Client: My target is an L7Ae/L30e/S12e/Gadd45 family protein from Bacillota: MPTSMQTLLGFAKKAGKLAAGESAVEAMLKRGIVNLVILAEDLPEKRKSYWLRRCDHLNVDSLTLGTKDELGRALGLSPRSILAVTDTQMAQAIKLKGKQIT

The starting nanobody is: QVQLVESGGGLVQAGGSLRLSCAASGRTEGIFLAGWFRQAPGKERESVAAILLSDGVTHYADSVKGRFTISRDNSKNTVYLQMNSLKPEDTAVYYCAAADPNEVNPDDPYDYWGQGTQVTVSS

Folding the sequences together gives this model.
Amino acid sequence: MPTSMQTLLGFAKKAGKLAAGESAVEAMLKRGIVNLVILAEDLPEKRKSYWLRRCDHLNVDSLTLGTKDELGRALGLSPRSILAVTDTQMAQAIKLKGKQIT
Amino acid sequence: QVQLVESGGGLVQAGGSLRLSCAASGRTEGIFLAGWFRQAPGKERESVAAILLSDGVTHYADSVKGRFTISRDNSKNTVYLQMNSLKPEDTAVYYCAAADPNEVNPDDPYDYWGQGTQVTVSS
């Protein structure tokens, strides 16, 4: 995972614009305040499909980026399988920069 | 394209204060994040402070917390760094940087950089 993505994710967490973990992300999705969901690359395919369908149903953008360990390290946390970004401009920057990563 | 111009650097004695300014010009309407970085000789460039321009949320490096304050004036497209209680270890070239959510460079979280302004703190 590029340093630029680590920096943006870390700042989003510190600014209170990011939630991490399945329970926190689900709660924020139900409140309708999520602009981007980030899924770990190493999520089992059934779990990844579940979250993708959930996001599609709610019309929320999603991005697959990094392993659980990489996501956790970017946030200063233990491994995290799923993140939610709530700030609109932060979500757009992460999405566009993340899609340039092959 | 956005141009960033820093000003306000100089020589100051330890314990003193300086105020840096970063004026943005060009297509500034897309900028959402601004920050200050510094680089001392022989060291890597490090983040000093950052501000979200939408709601004013800030973040500071531990080494400057309580001494430095980032602020903004959106009507002037200008971001400031107030540096108080300066120490010799604050000596560095200070850079302003800005991010636009529509820029797609994955290698850099900041899309625009100024040329830098020297801050020298004498003991």

How does it sit?

Consultant: Numbering each chain sequentially, the binder's Phe32 in CDR1 rests against target Gln89, Met90 and Ala93, while its Leu33 and Ala50 cover target Phe11. CDR3 reaches the target helices bearing Ser4 and Lys97. Binder Asp55 and Asp111 form salt bridges with target Lys17 and Lys97, respectively. All structures, and all verdicts on whether binding rises, falls or holds, are computed rather than measured.

Client: What about p.Pro106Glu? This CDR3 proline touches target Gln100, and its backbone hydrogen-bonds to Ser4.

Consultant: It is expected to reduce affinity, so the starting design remains the incumbent, our best so far. No reliable binding geometry emerges. Proline restricts the backbone and may help shape the loop.

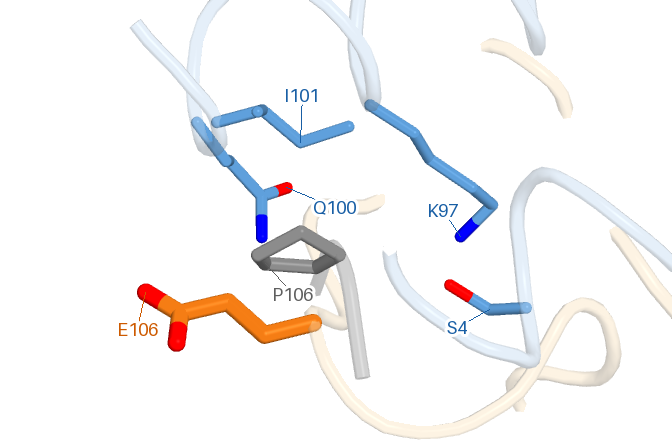
The p.Pro106Glu site, with the old side chain gray, the new one orange, and target Ser4, Lys97, Gln100 and Ile101 blue. Each close-up shows one of several predicted models, with close polar atoms joined by dashes; the description keeps to bonds found in a majority of the models.

Client: And p.Glu29Asp + p.Val104Ala? Glu29 in CDR1 has no lasting contact, and Val104 in CDR3 leans on target Gln100.

Consultant: The pair is predicted to stabilize the complex, and both are carried forward. Ala104 meets target Leu96 as well as Gln100, although binder Asn102 loses its hydrogen bond to target Gln92. A smaller side chain may settle closer, but neither mutation is isolated.

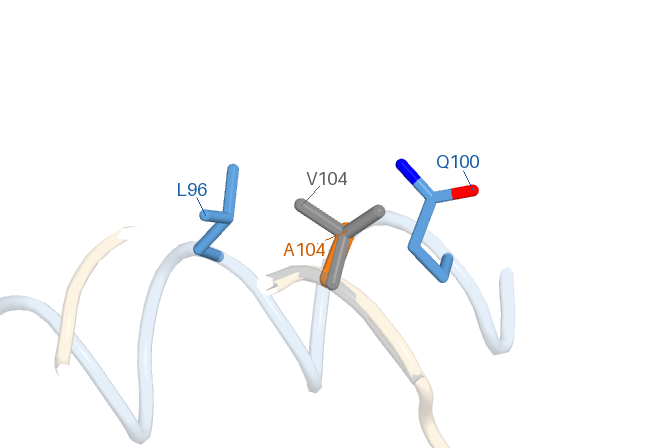
Mutation p.Val104Ala beside target Leu96 and Gln100.

Client: How about p.Ala50His + p.Asn102Tyr? Ala50 in CDR2 contacts target Phe11, while Asn102 in CDR3 grazes target Gln92 and Leu96.

Consultant: This mutant is predicted to destabilize the complex and is dropped. Its placement is uncertain, though either larger ring could crowd the interface.

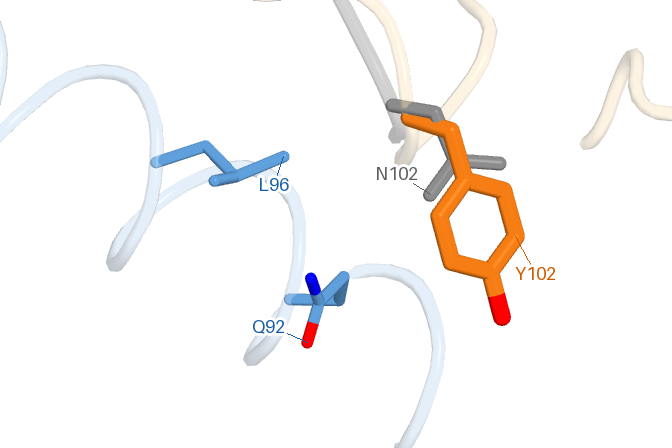
Mutation p.Asn102Tyr near target Gln92 and Leu96.

Client: Val57 in CDR2 lies against target Ala15. What does p.Val57Thr do?

Consultant: Predicted affinity is about unchanged, so the incumbent keeps valine. Threonine, similar in shape, retains that contact, and binder His59 gains a hydrogen bond to target Lys14 without evident benefit.

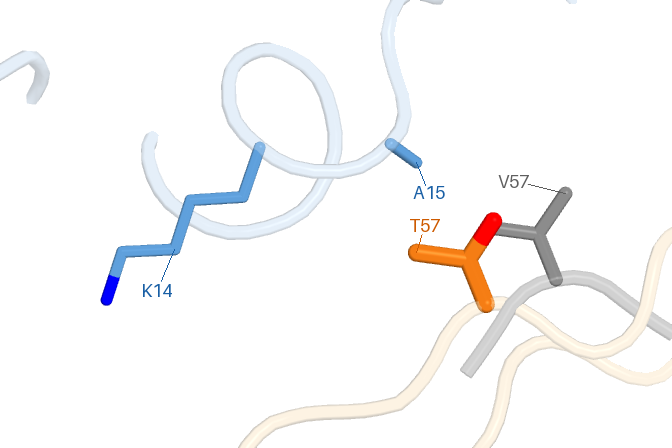
Mutation p.Val57Thr with target Lys14 and Ala15.

Client: Consider p.Phe32Leu + p.Pro106Ala. Phe32 covers target Gln89, Met90 and Ala93, and Pro106 meets target Ser4 and Gln100.

Consultant: Together they are expected to reduce affinity sharply, and neither is kept. There is no dependable model of the contacts. Lost aromatic surface, a looser loop or both could be responsible.

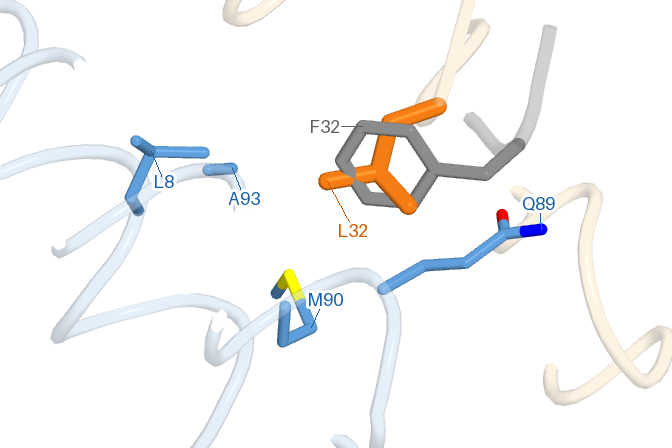
Mutation p.Phe32Leu among target Leu8, Gln89, Met90 and Ala93.

Client: And p.Asp55Thr + p.Ala104Phe? Asp55 in CDR2 pairs with target Lys17, while Ala104 sits against target Leu96 and Gln100.

Consultant: The incumbent stays, as these are predicted to destabilize the complex greatly. The arrangement is unresolved, but threonine cannot form the salt bridge, and phenylalanine may be too bulky for alanine's space.

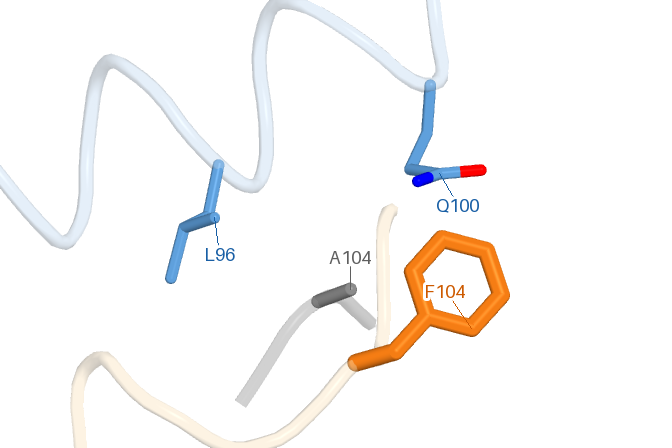
Mutation p.Ala104Phe beside target Leu96 and Gln100.

Client: What of p.Leu52Val + p.Glu103Met? Leu52 in CDR2 contacts target Phe11 and Lys17, and Glu103 in CDR3 brushes target Leu96 and Lys97.

Consultant: A large reduction in affinity is expected, so both are set aside. No convincing fit appears. Valine may fall short of target Phe11, though the methionine could also contribute.

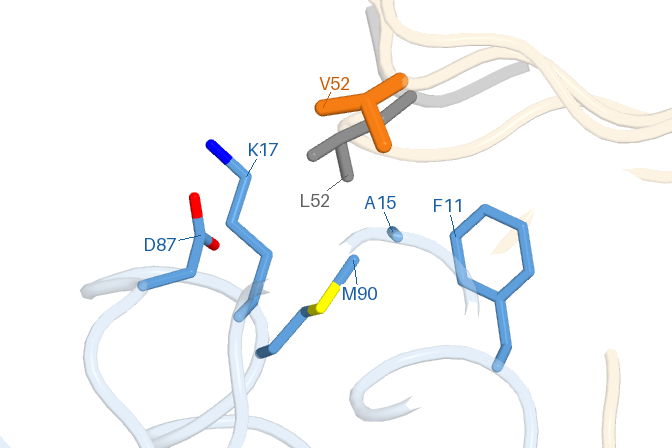
Mutation p.Leu52Val with target Phe11, Lys17 and Met90.

Client: Take p.Ser54Val + p.Pro106Leu. Ser54 in CDR2 skims target Asp87 and Gln89, and Pro106 still meets target Ser4 and Gln100.

Consultant: This combination is predicted to destabilize the complex severely and is discarded. Like the other mutants lacking Pro106, it cannot be placed reliably. That suggests the ring matters, without clearing Val54.

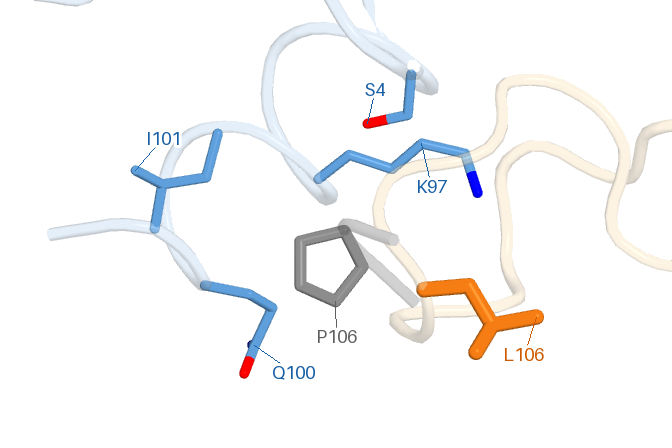
Mutation p.Pro106Leu, overlaid on the incumbent's pose, near target Ser4, Lys97, Gln100 and Ile101.

Client: In CDR3, Asp108 hydrogen-bonds through its backbone to target Lys97. What happens with p.Asp108Asn?

Consultant: Predicted stability is essentially preserved, and aspartate stays. The bond survives, as one might expect of a backbone contact. The backbone of binder Glu103 gains a bond to that same lysine, while binder Pro109 loses touch with target Leu8.

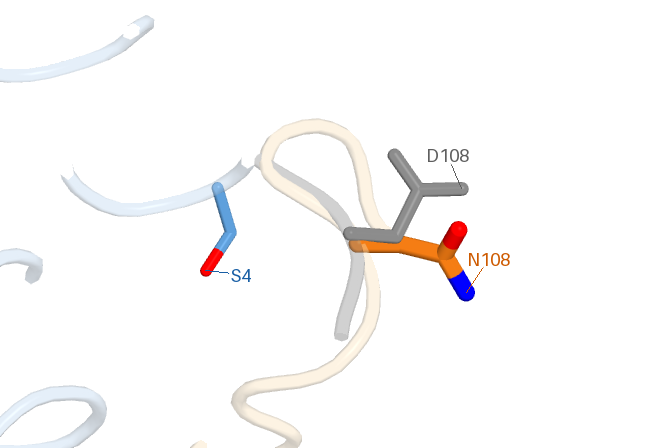
Mutation p.Asp108Asn near target Ser4.

Client: And p.Ala99Gln? This CDR3 alanine makes no consistent contact.

Consultant: It is expected to enhance affinity greatly and joins the incumbent. Gln99 lies against target Ser4, hydrogen-bonding to its backbone and to target Lys97. The nanobody shifts: its Phe32 reaches target Leu8, and its Ser54 hydrogen-bonds to target Gln89. Meanwhile binder Asp55 approaches the like-charged target Asp87, binder Pro101 leaves target Gln89 and Gln92, and binder Ala104 leaves target Leu96. The longer side chain probably fills vacant space and links the two helices.

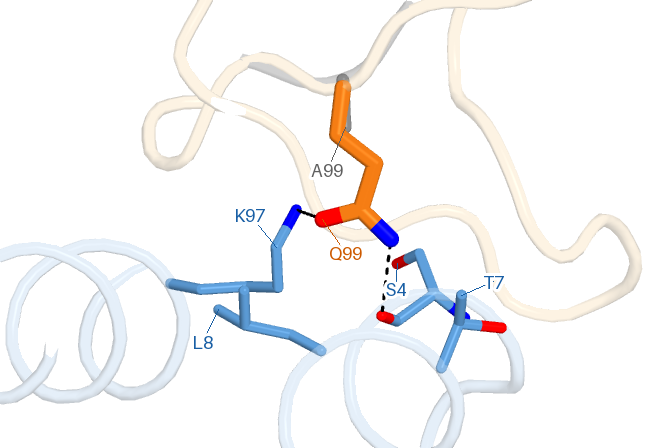
Mutation p.Ala99Gln with target Ser4, Thr7, Leu8 and Lys97, the old binder overlaid on the new pose.

Client: Binder Val57 now touches target Ala15 and Lys17. How does p.Val57Thr fare here?

Consultant: This time it is predicted to stabilize the complex, and it is kept. Thr57 has the same partners, so the contacts don't explain the gain. Its value apparently depends on the surrounding design.

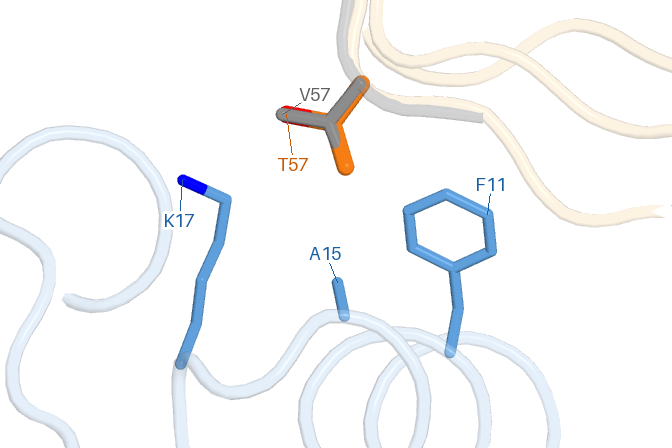
Mutation p.Val57Thr beside target Phe11, Ala15 and Lys17.

Client: What about p.Leu33Trp + p.Leu52Thr? Both leucines touch target Phe11, and Leu52 also meets target Lys17 and Met90.

Consultant: These are expected to reduce affinity steeply, so the leucines remain. The geometry is uncertain. Tryptophan might overfill this hydrophobic patch, while threonine offers it less nonpolar surface.

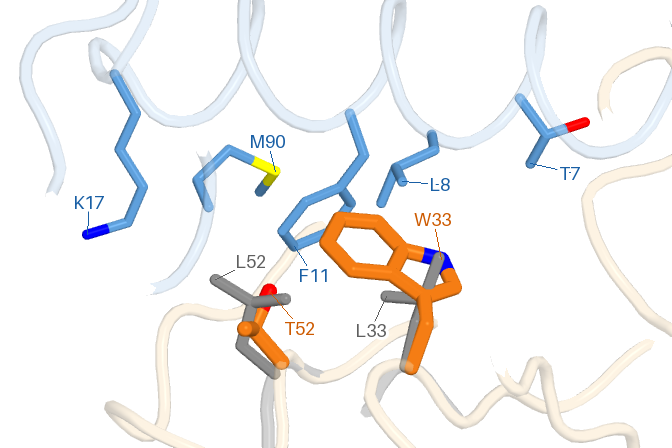
Mutant p.Leu33Trp + p.Leu52Thr, overlaid on the incumbent's pose, near target Phe11, Lys17 and Met90.

Client: And p.Phe32Tyr + p.Leu33Arg? Phe32 nestles among target Leu8, Gln89, Met90 and Ala93, with Leu33 on target Phe11.

Consultant: Strong destabilization is predicted, leaving the incumbent in place. No trustworthy structure results, but burying a hydroxyl or a charge on this largely nonpolar surface is plausibly costly.

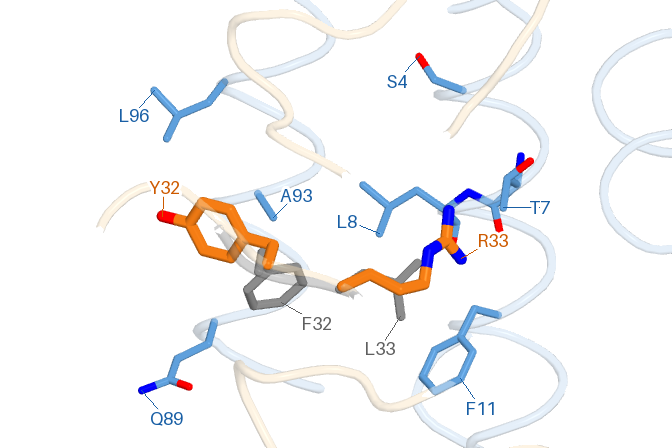
Mutant p.Phe32Tyr + p.Leu33Arg, overlaid on the incumbent's pose, with target Leu8, Phe11, Gln89 and Ala93.

Client: Pro109 in CDR3 rests on target Thr3 and Thr7, its backbone hydrogen-bonded to the latter. What does p.Pro109Val do?

Consultant: Alone, it is expected to reduce affinity drastically, so proline stays. Valine's contacts are unresolved. Since it is similarly sized and nonpolar, proline's ring shape or backbone constraint probably matters.

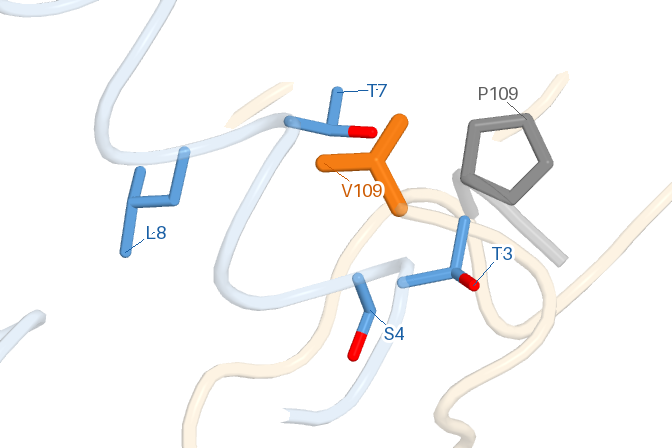
Mutation p.Pro109Val, overlaid on the incumbent's pose, beside target Thr3, Ser4, Thr7 and Leu8.

Client: How about p.Thr57Ile + p.Pro109Ile? Thr57 contacts target Ala15 and Lys17, and Pro109 those same target threonines.

Consultant: The mutant is predicted to destabilize the complex greatly and is rejected. It has no clear binding mode. Losing proline could suffice, judging by valine, so the effect of Ile57 is unknown.

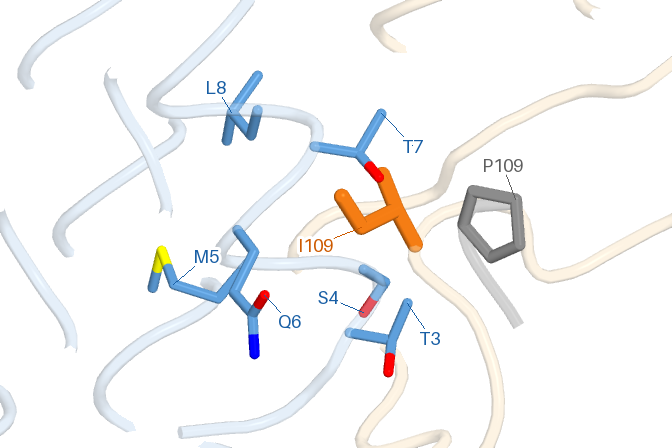
Mutation p.Pro109Ile, overlaid on the incumbent's pose, along target Thr3 through Leu8.

Client: And p.Asp108Glu? Asp108 now shares a backbone-to-backbone hydrogen bond with target Ser4.

Consultant: Affinity is expected to hold about steady, and the incumbent stands. Glutamate keeps the bond. As with asparagine, the backbone seems more important than the side chain.

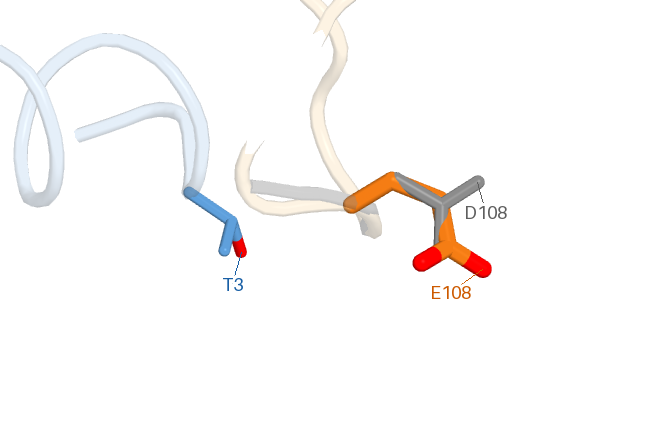
Mutation p.Asp108Glu near target Thr3.

Client: What of p.Thr57Val + p.Gln99Leu? Thr57 touches target Ala15 and Lys17, while Gln99 bonds to target Ser4 and Lys97.

Consultant: Little change in stability is predicted, so neither is adopted. Val57 touches target Phe11 and Ala15, and Leu99 lies against target Ser4, Thr7 and Leu8. Binder Ser54 gains packing against target Gln89, but binder Ala104 leaves target Pro2, and binder Asn105 loses its backbone-to-backbone bonds with target Thr3 and Ser4. Leucine's nonpolar contacts may substitute for glutamine's hydrogen bonds, though the two mutations could offset each other.

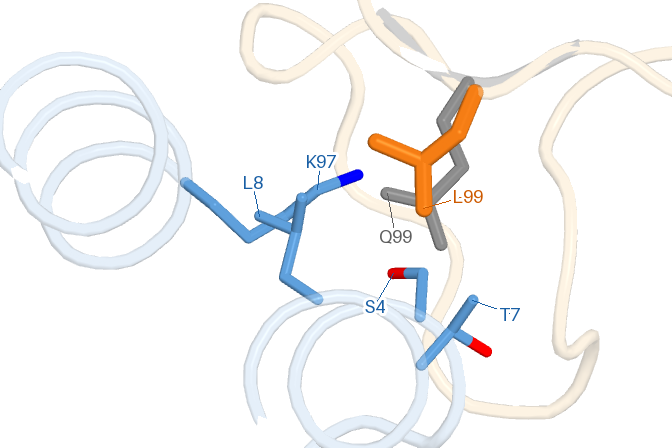
Mutation p.Gln99Leu among target Ser4, Thr7, Leu8 and Lys97.

Client: Which design comes out best?

Consultant: The one carrying p.Glu29Asp + p.Val57Thr + p.Ala99Gln + p.Val104Ala. This set is expected to enhance affinity greatly over the start, and the interface is confidently modelled. Its sequence is: QVQLVESGGGLVQAGGSLRLSCAASGRTDGIFLAGWFRQAPGKERESVAAILLSDGTTHYADSVKGRFTISRDNSKNTVYLQMNSLKPEDTAVYYCAAQDPNEANPDDPYDYWGQGTQVTVSS

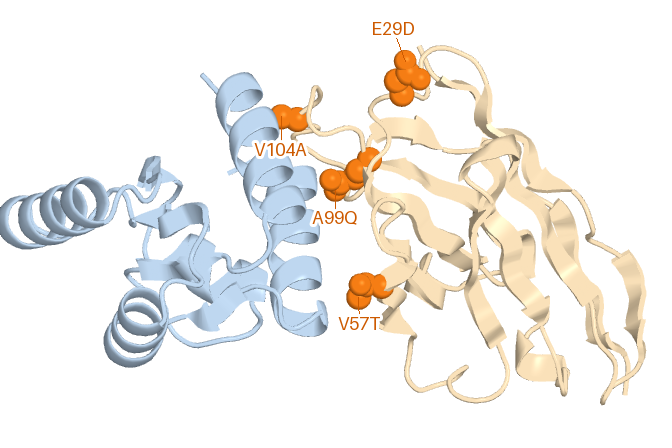
The whole final complex, with the target pale blue, the binder pale orange and side chains differing from the start as orange spheres.

Client: So what does this target want from a binder?

Consultant: The predictions favor a hydrophobic core of binder Phe32, Leu33, Ala50 and Leu52 over target Leu8, Phe11 and Met90, flanked by binder Asp55 and Asp111 pairing with target lysines. In CDR3, they favor a longer side chain than alanine at 99, glutamine or perhaps leucine, probably a small residue at 104, and prolines at 106 and 109, where the loop's backbone meets the target's N-terminal helix. Binder Thr57 helps once Gln99 is present, and position 108 tolerates conservative changes.

They argue against replacing either proline. More tentatively, since those mutations come in pairs, they disfavor shrinking, enlarging or adding polarity to the core, putting bulk at 104, or removing the charge at 55.